Student: The target is a Pirin N-terminal domain-containing protein: MSPQFRKIDAATLHYLPASDRHPADTYFHFSFAAYHNPDNIQFGALRVLNDDNVNPHDGFGRHPHRDMEIVSYVVSGKLTHWDNATKVEATLGRGDVQVVTAGTGVWHSELNRDDEWCRFLQIWILPPAANLPVRYAQRRFDPEARLNRLLHIVGNTDNRHEVPLYLNQDVNLYVSELQDPEARVTFTVQAGRQAYVNNIEGRVAVKGVAELDERDALEVVGPAELEFSLAGPTAHFIVIEMAESAER

The starting nanobody, numbered sequentially like the target, is: EVQLVESGGGLVQPGGSLRLSCAASRFNLFFALNYWVRQAPGKGLEWVSEIGGYVDDTKYPDSVKGRFTISRDNAKNTLYLQMNSLRPEDTAVYYCAAIPLVPYYYDDDDDLVYRGQGTLVTVSS

The predicted pose of the binder on its target:
């Protein structure tokens, strides 16, 4: 089977500016809230990818969630989480990750308590079943672990003893930060799998396929071998890998 | 502005069936708790079905259980109510309603319930 590639230009993402009710400048990769495009609902199990830049001293106050697997990846600034299941407040910075299984129901908040803007990716993955037990986990990763290499930050239930964080759904998340112009980072999308690549910062080249500017994305249906390298001074990107699905 | 628009009501004989639709605009039903309520002449609102956000867990009161089925089509952003074995006491204006589960992304108040204008169902010989 030949691989399928589709580039998504950042200019086509739906943009919701900050307002009295919305605490962040947000780019939606998929239909969300008031934005509905029947040709842009999801990518397999990936239902939401929101690129939030939260105002200083603002944020998402306590609100309920249920029946979703939610990953937050902090790009810059500091994000302070609280939830009613752990009752613990935690603050995450650049490269840190949290995972919430909302399941039967959880109240949480995500606040920027600092004087600097906070940018993070909010990623919603469809759960394999309703009413899973509520779970929270977080991890601070050493930046060197993603430098000029691909770091597996979130795994699935099968590889959870090898990866610090996991989801109940069969989805894997990887990040990389390139700074060496000679670096070549590879990733294989197996047959029966697909991946969503999002360039968070800088500019990355995918050999023979595309160059991705900030907030550009690339959809990949396997089998495919991807090779990433710098197309600018730096690049910072995420790969979200999952079972192949016709769901779009 | 958020709109929920019901359709599919009408006159039907007892034992008949109807399918109600509720089309949403500027509002994703997937990110909401969706439900149908009805108001019979001279009566208050009665809850008749509910489907959860994100997953399709459904609930019904005993008065309609086994006869009514709620469903949601996320691609069409449409909520449905299939009503079978209709009885004269099912005569009412039917409204679709939604409670957003992502409150910081709308212009309206976070605790607002969105409701359509209703569609009349008359079950009569």
């Amino acid at each position: 089977m030949s691989p399928q590639f589709r580039k998504i230009d950042a200019a086509t993402l739906h943009y919701l500016p900050a307002s009295d009710r919305h605490p962040a400048d947000t780019y939606f990769h998929f239909s969300f809230a008031a934005y509905h495009n029947p040709d842009n609902i999801q990518f397999g199990a990936l239902r939401v990818l929101n690129d939030d830049n939260v105002n200083p001293h603002d944020g998402f106050g306590r609100h309920p969630h249920r029946d979703m697997e939610i990953v937050s990846y902090v790009v810059s600034g500091k994000l302070t989480h609280w939830d009613n299941a752990t009752k613990v407040e935690a603050t995450l910075g650049r490269g840190d990750v949290q995972v919430v299984t909302a399941g039967t129901g959880v109240w949480h908040s995500e606040l920027n308590r600092d004087d600097e803007w906070c940018r993070f990716l909010q990623i919603w993955i469809l759960p394999p079943a309703a009413n899973l037990p509520v779970r929270y986990a977080q991890r601070r990763f050493d930046p060197e672990a993603r430098l000029n290499r691909l770091l597996h930050i979130v795994g699935n239930t099968d590889n959870r003893h090898e990866v610090p964080l996991y989801l109940n759904q069969d989805v894997n998340l990887y990040v990389s930060e390139l700074q060496d112009p000679e670096a070549r980072v590879t990733f294989t999308v197996q047959a029966g799998r697909q991946a969503y690549v999002n360039n968070i910062e800088g500019r990355v080249a995918v050999k023979g396929v595309a160059e991705l500017d900030e907030r550009d994305a690339l959809e990949v249906v396997g089998p495919a071998e991807l090779e990433f390298s710098l197309a600018g001074p730096t690049a910072h990107f995420i790969v979200i890998e999952m079972a192949e699905s016709a769901e779009r | 502005e958020v709109q929920l628009v019901e359709s599919g009501g009408g006159l039907v004989q007892p034992g008949g069936s109807l399918r109600l639709s509720c089309a949403a605009s500027r509002f994703n039903l997937f990110f909401a708790l969706n439900y149908w309520v009805r108001q019979a002449p001279g009566k208050g609102l009665e809850w008749v079905s509910e489907i959860g956000g994100y997953v399709d867990d459904t609930k019904y009161p005993d008065s309609v259980k086994g006869r009514f089925t709620i469903s949601r089509d996320n691609a069409k952003n449409t909520l449905y109510l299939q009503m079978n074995s209709l009885r004269p006491e099912d005569t009412a204006v039917y409204y679709c309603a939604a409670i957003p589960l992502v409150p910081y992304y709308y212009d309206d108040d976070d605790d607002l319930v969105y409701r359509g204008q209703g569609t009349l169902v008359t079950v009569s010989s």

Tutor: All structures and binding effects here are computed predictions, not measurements.

Student: Would the Y54D, D107E design be a stronger or weaker binding candidate?

Tutor: Weaker, the prediction suggests. In CDR2, Y54 rests against target R66, D67, M68 and W124, whereas the small, charged aspartate finds no lasting partner. In CDR3, E107 loses the backbone hydrogen bond to target R21. The pose shifts, and either mutation could be responsible.

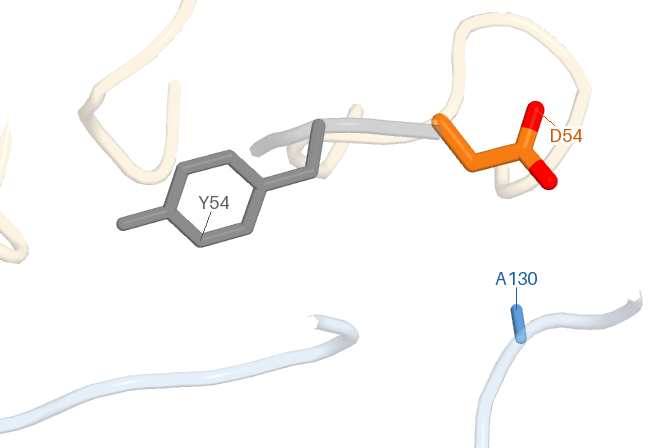
Y54D near target A130, with the old binder overlaid on the new pose, the old side chain gray, the new orange and target residues blue. Each close-up shows one of several predicted models, with close polar atoms joined by dashes; a bond that most other predictions lack is treated as absent in the text.

Student: What is the expected effect of F30M with Y106L?

Tutor: They are expected to diminish binding. CDR1 position 30 keeps target R47 but trades M68 and L126 for S31 and I41 as the binder moves. L106 loses tyrosine's packing against target A33 and A34.

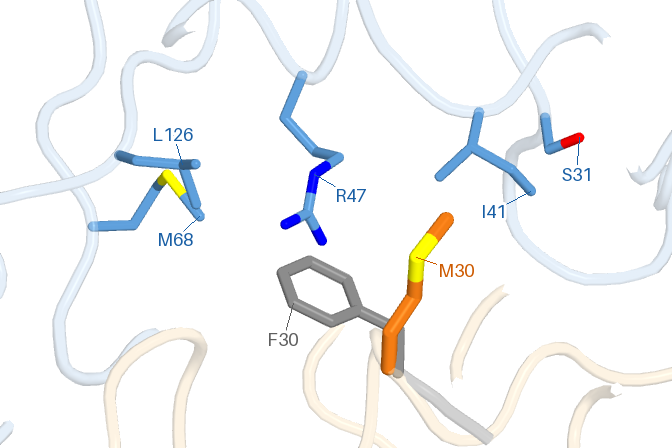
F30M among target S31, I41, R47, M68 and L126.

Student: Does D108P gain or lose affinity?

Tutor: It loses predicted affinity. This CDR3 position gives up its backbone hydrogen bond to target R21, and binder Y104 loses its bonds to target H22 and G61. Proline's rigidity may distort the loop.

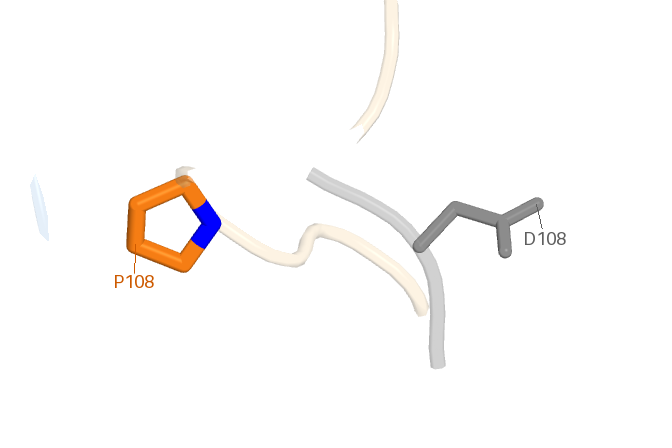
D108P, with the old binder overlaid on the new pose.

Student: Would N28Q make a stronger or weaker candidate?

Tutor: Weaker, as modelled. CDR1's N28 hydrogen-bonds to target A33, Y35 and H36. The longer glutamine adds bonds to target F32 and R47, but the H36 bond disappears, as does binder D57's salt bridge to target R66. Local gains apparently bring costs elsewhere.

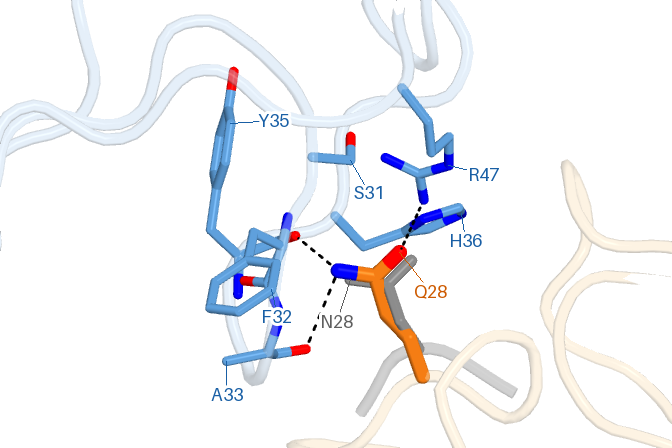
N28Q beside target F32, A33, Y35, H36 and R47.

Student: What should I expect from Y104S?

Tutor: Greatly diminished predicted binding. Y104 lies against target P23, F60, G61 and H63 and hydrogen-bonds to H22 and G61. Serine keeps none of this, suggesting that the large ring anchors CDR3.

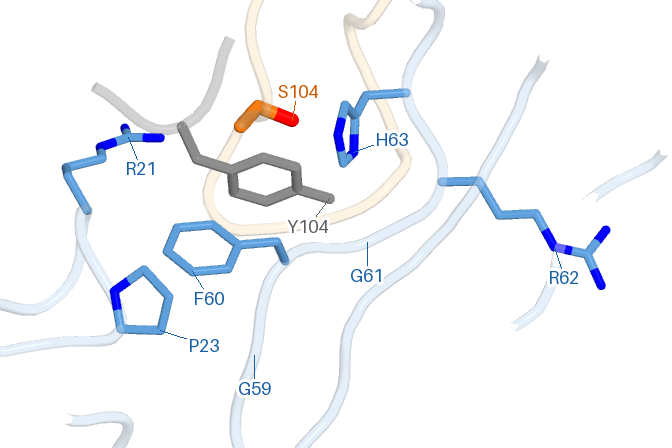
Y104S near target P23, F60, G61 and H63.

Student: Does Y105L gain or lose affinity?

Tutor: It is predicted to lose affinity. Y105, also in CDR3, sits among target H22, F28, F32, A33 and F60. Leucine makes no stable contact, so hydrophobicity alone seems insufficient for this largely aromatic patch.

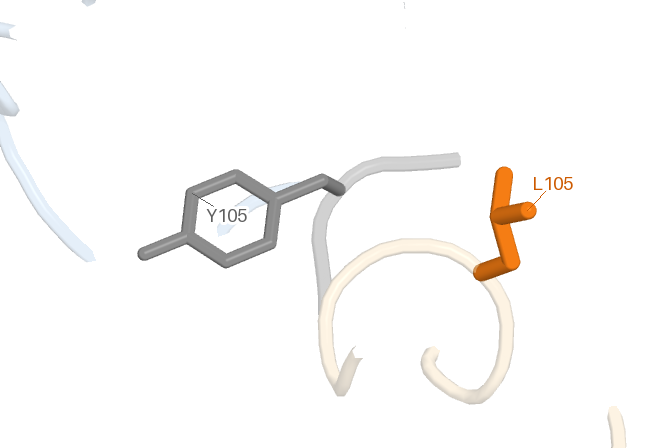
Y105L, with the old binder superimposed on the new pose.

Student: Is V55H a stronger or weaker candidate?

Tutor: Neither; the predictions are about equivalent. Both side chains touch target D67 and A130, suggesting some tolerance at this CDR2 position. The starting design remains the current lead.

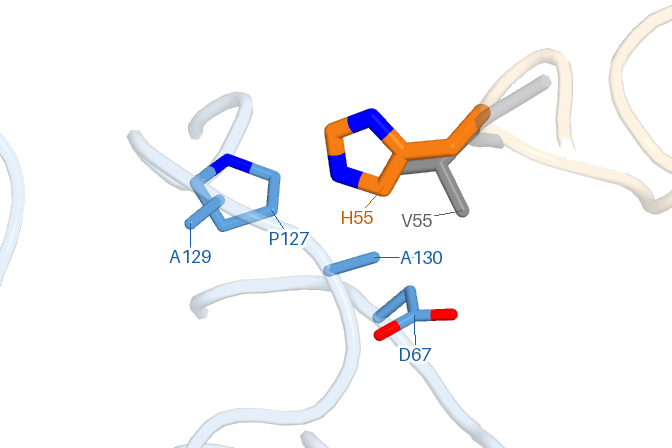
V55H beside target D67, P127, A129 and A130.

Student: How is Y105K expected to affect binding?

Tutor: It is expected to diminish it sharply. Lysine leaves the aromatic patch for a salt bridge with target D58 and a hydrogen bond to target S19. The pose shifts, and binder framework residues A75 and N77 lose target H36. The new polar contacts apparently cannot compensate.

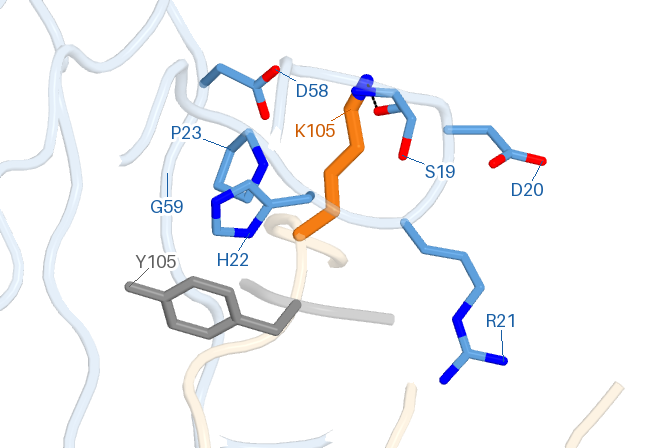
Y105K near target S19, R21 and D58, with the old binder overlaid on the new pose.

Student: Do R26K and Y105D together gain or lose affinity?

Tutor: They lose predicted affinity. CDR1 position 26 only grazes target A34 either way, while D105 exchanges the aromatic patch for a salt bridge with target R21. The missing ring is the likelier cause, though neither mutation is isolated.

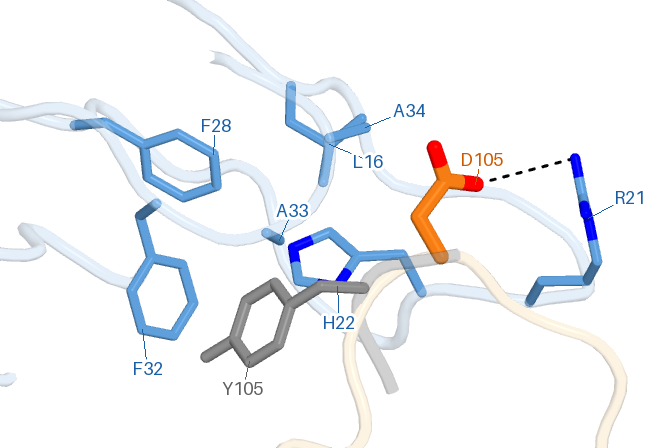
Y105D among target R21, H22, F28 and F32.

Student: Would Y106F with D108Y be stronger or weaker?

Tutor: Weaker, by prediction. F106 keeps a ring yet slips away from target A33 and A34. Y108 loses the backbone bond to target R21 and merely brushes R62. Their effects cannot be separated.

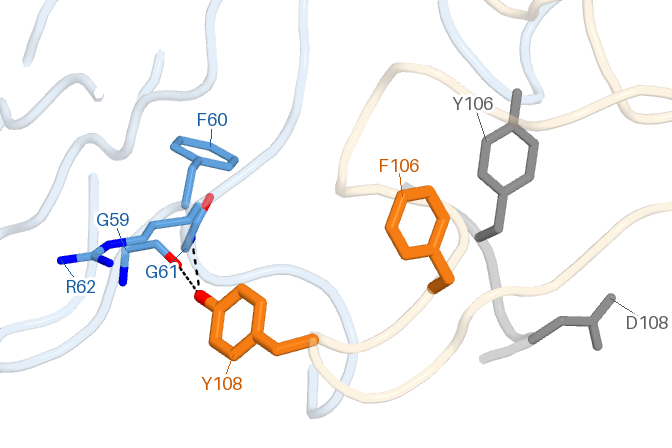
Y106F and D108Y near target G59 to R62, with the old binder overlaid on the new pose.

Student: What is the expected effect of N28D?

Tutor: Much poorer predicted binding. Aspartate gains a salt bridge with target R47 but loses asparagine's side-chain bonds to the backbone of target A33 and Y35, plausibly because it cannot donate hydrogen bonds. Binder Y104 also loses its hydrogen bonds.

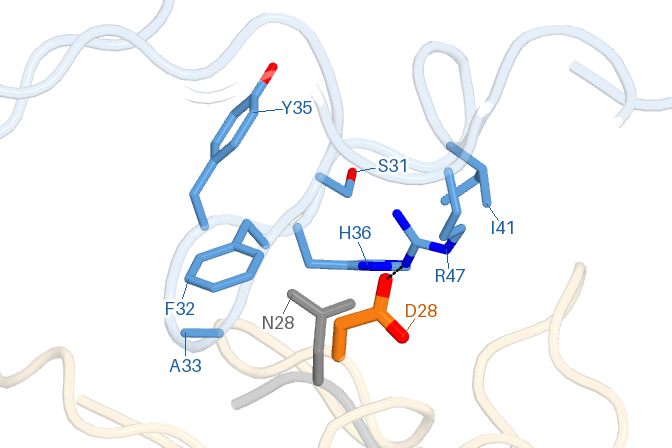
N28D beside target A33, Y35, H36 and R47.

Student: Does F27Y gain or lose affinity?

Tutor: It loses computed affinity. In CDR1, tyrosine settles against target A33 and A34, which phenylalanine only skims. However, binder Y104 loses its bonds to target H22 and G61, which may outweigh that gain.

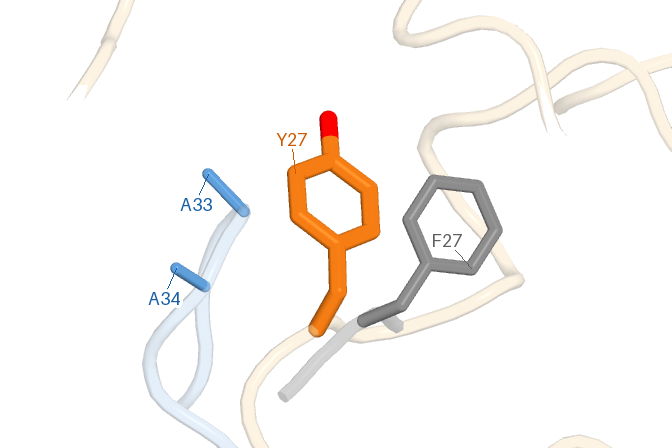
F27Y beside target A33 and A34.

Student: Would Y54H with D108P be stronger or weaker?

Tutor: Weaker, as modelled. H54 touches target M68 and bonds to the backbone of R66, but loses tyrosine's contacts with target D67 and W124. P108 again loses target R21. Since D108P is unfavorable alone, histidine's share is unclear.

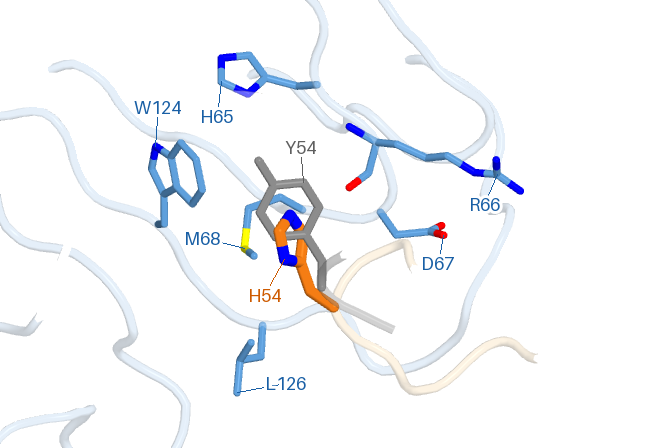
Y54H among target R66, D67, M68 and W124.

Student: What should F30Y do to binding?

Tutor: It is expected to enhance binding, and becomes the current lead. Phenylalanine touches target R47, M68 and L126; tyrosine keeps only R47 but adds a hydrogen bond to it. The pose shifts, binder E50 forms a salt bridge with target R66, and binder N28 loses several contacts. The benefit may come from the hydroxyl, the repositioning or both.

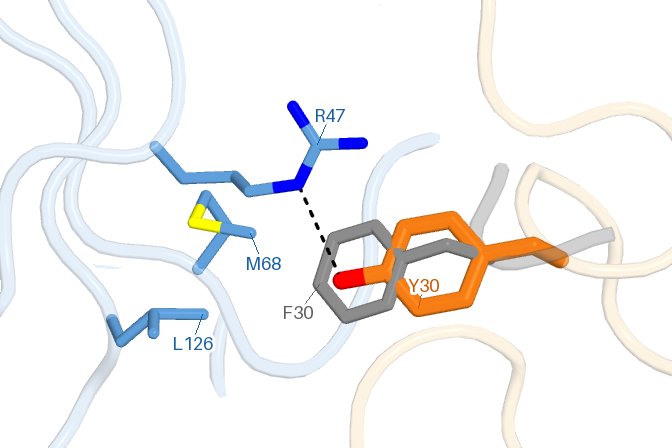
F30Y near target R47, M68 and L126.

Student: Does adding L101I to the current lead gain or lose affinity?

Tutor: It loses a great deal of predicted affinity. CDR3's L101 fits against target P64, H65 and R66, with a backbone bond to H65. Isoleucine touches target W124 instead, and the pose moves. Branching nearer the backbone may spoil the fit.

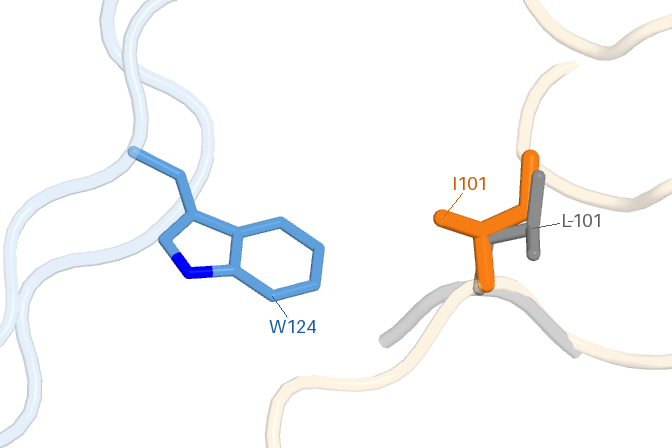
L101I near target W124, with the old binder overlaid on the new pose.

Student: Would L101S be stronger or weaker?

Tutor: Far weaker, the prediction suggests. Serine bonds to the backbone of target P64 but gives up leucine's packing. As with isoleucine, binder Y30 loses its bond to target R47. Both size and shape seem to matter at 101.

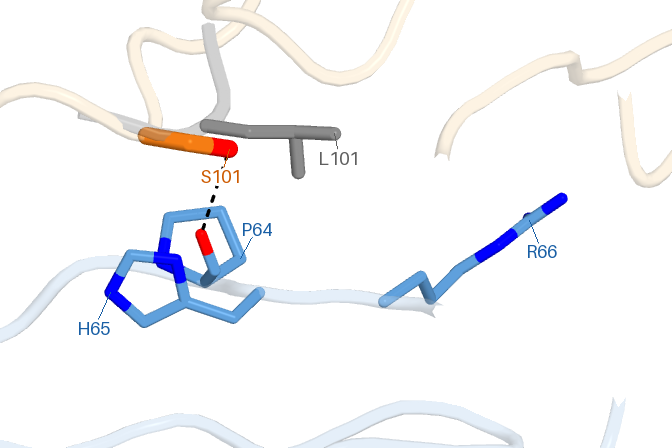
L101S beside target P64, H65 and R66.

Student: What is the expected effect of N28W with F31M?

Tutor: They are expected to enhance binding greatly, and join F30Y in the current lead. W28 trades a hydrogen bond to target A33 for packing against H36. Also in CDR1, M31 keeps target F32 and A33, drops R47 and W124, and adds S31. Binder Y30 switches its hydrogen bond from target R47 to H36, and lies against H36 and I41. CDR1 seems to settle around that histidine, but neither mutation can be credited alone.

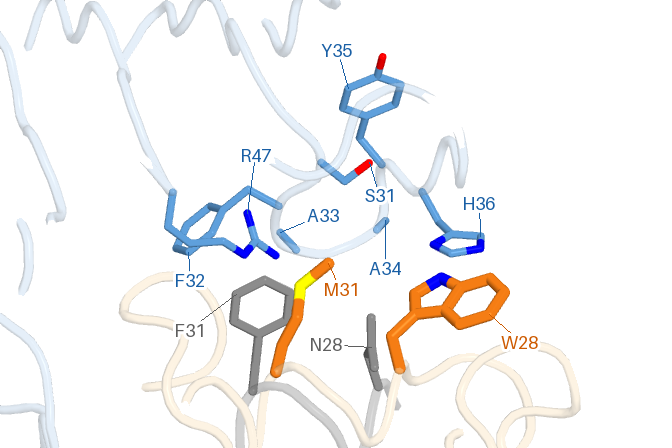
N28W and F31M among target S31, F32, A33, H36 and R47.

Student: Which design is best overall?

Tutor: The one carrying N28W, F30Y and F31M, predicted to bind far better than the start, with a confidently modelled interface: EVQLVESGGGLVQPGGSLRLSCAASRFWLYMALNYWVRQAPGKGLEWVSEIGGYVDDTKYPDSVKGRFTISRDNAKNTLYLQMNSLRPEDTAVYYCAAIPLVPYYYDDDDDLVYRGQGTLVTVSS

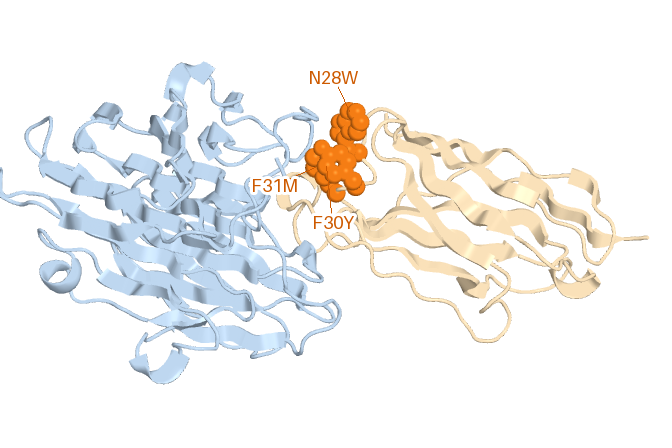
The final complex, with the target pale blue, the binder pale orange and the mutated side chains as orange spheres.

Student: What does this target want from a binder?

Tutor: In CDR1, the predictions favor a combination: tryptophan at 28 and a hydrogen-bonding tyrosine at 30 against target H36, with methionine at 31 along target S31 to A33. In CDR2, the favored design sets aromatic Y54 against target R47, M68 and W124, and acidic E50 opposite target R66.

In CDR3, they favor leucine at 101 against target P64 and H65, and a ring on the target's aromatic patch of H22, F28, F32 and F60. Binder Y105 fills that patch initially, but Y104 does in the final design, where Y106 meets target H63, P64 and W107. Lessons about individual tyrosines may therefore depend on the pose.

The predictions discourage shrinking Y104, putting aliphatic or charged residues at 105, proline at 108, and isoleucine or serine at 101. They also caution against trading existing packing or hydrogen bonds for a salt bridge, as Y105K and N28D do.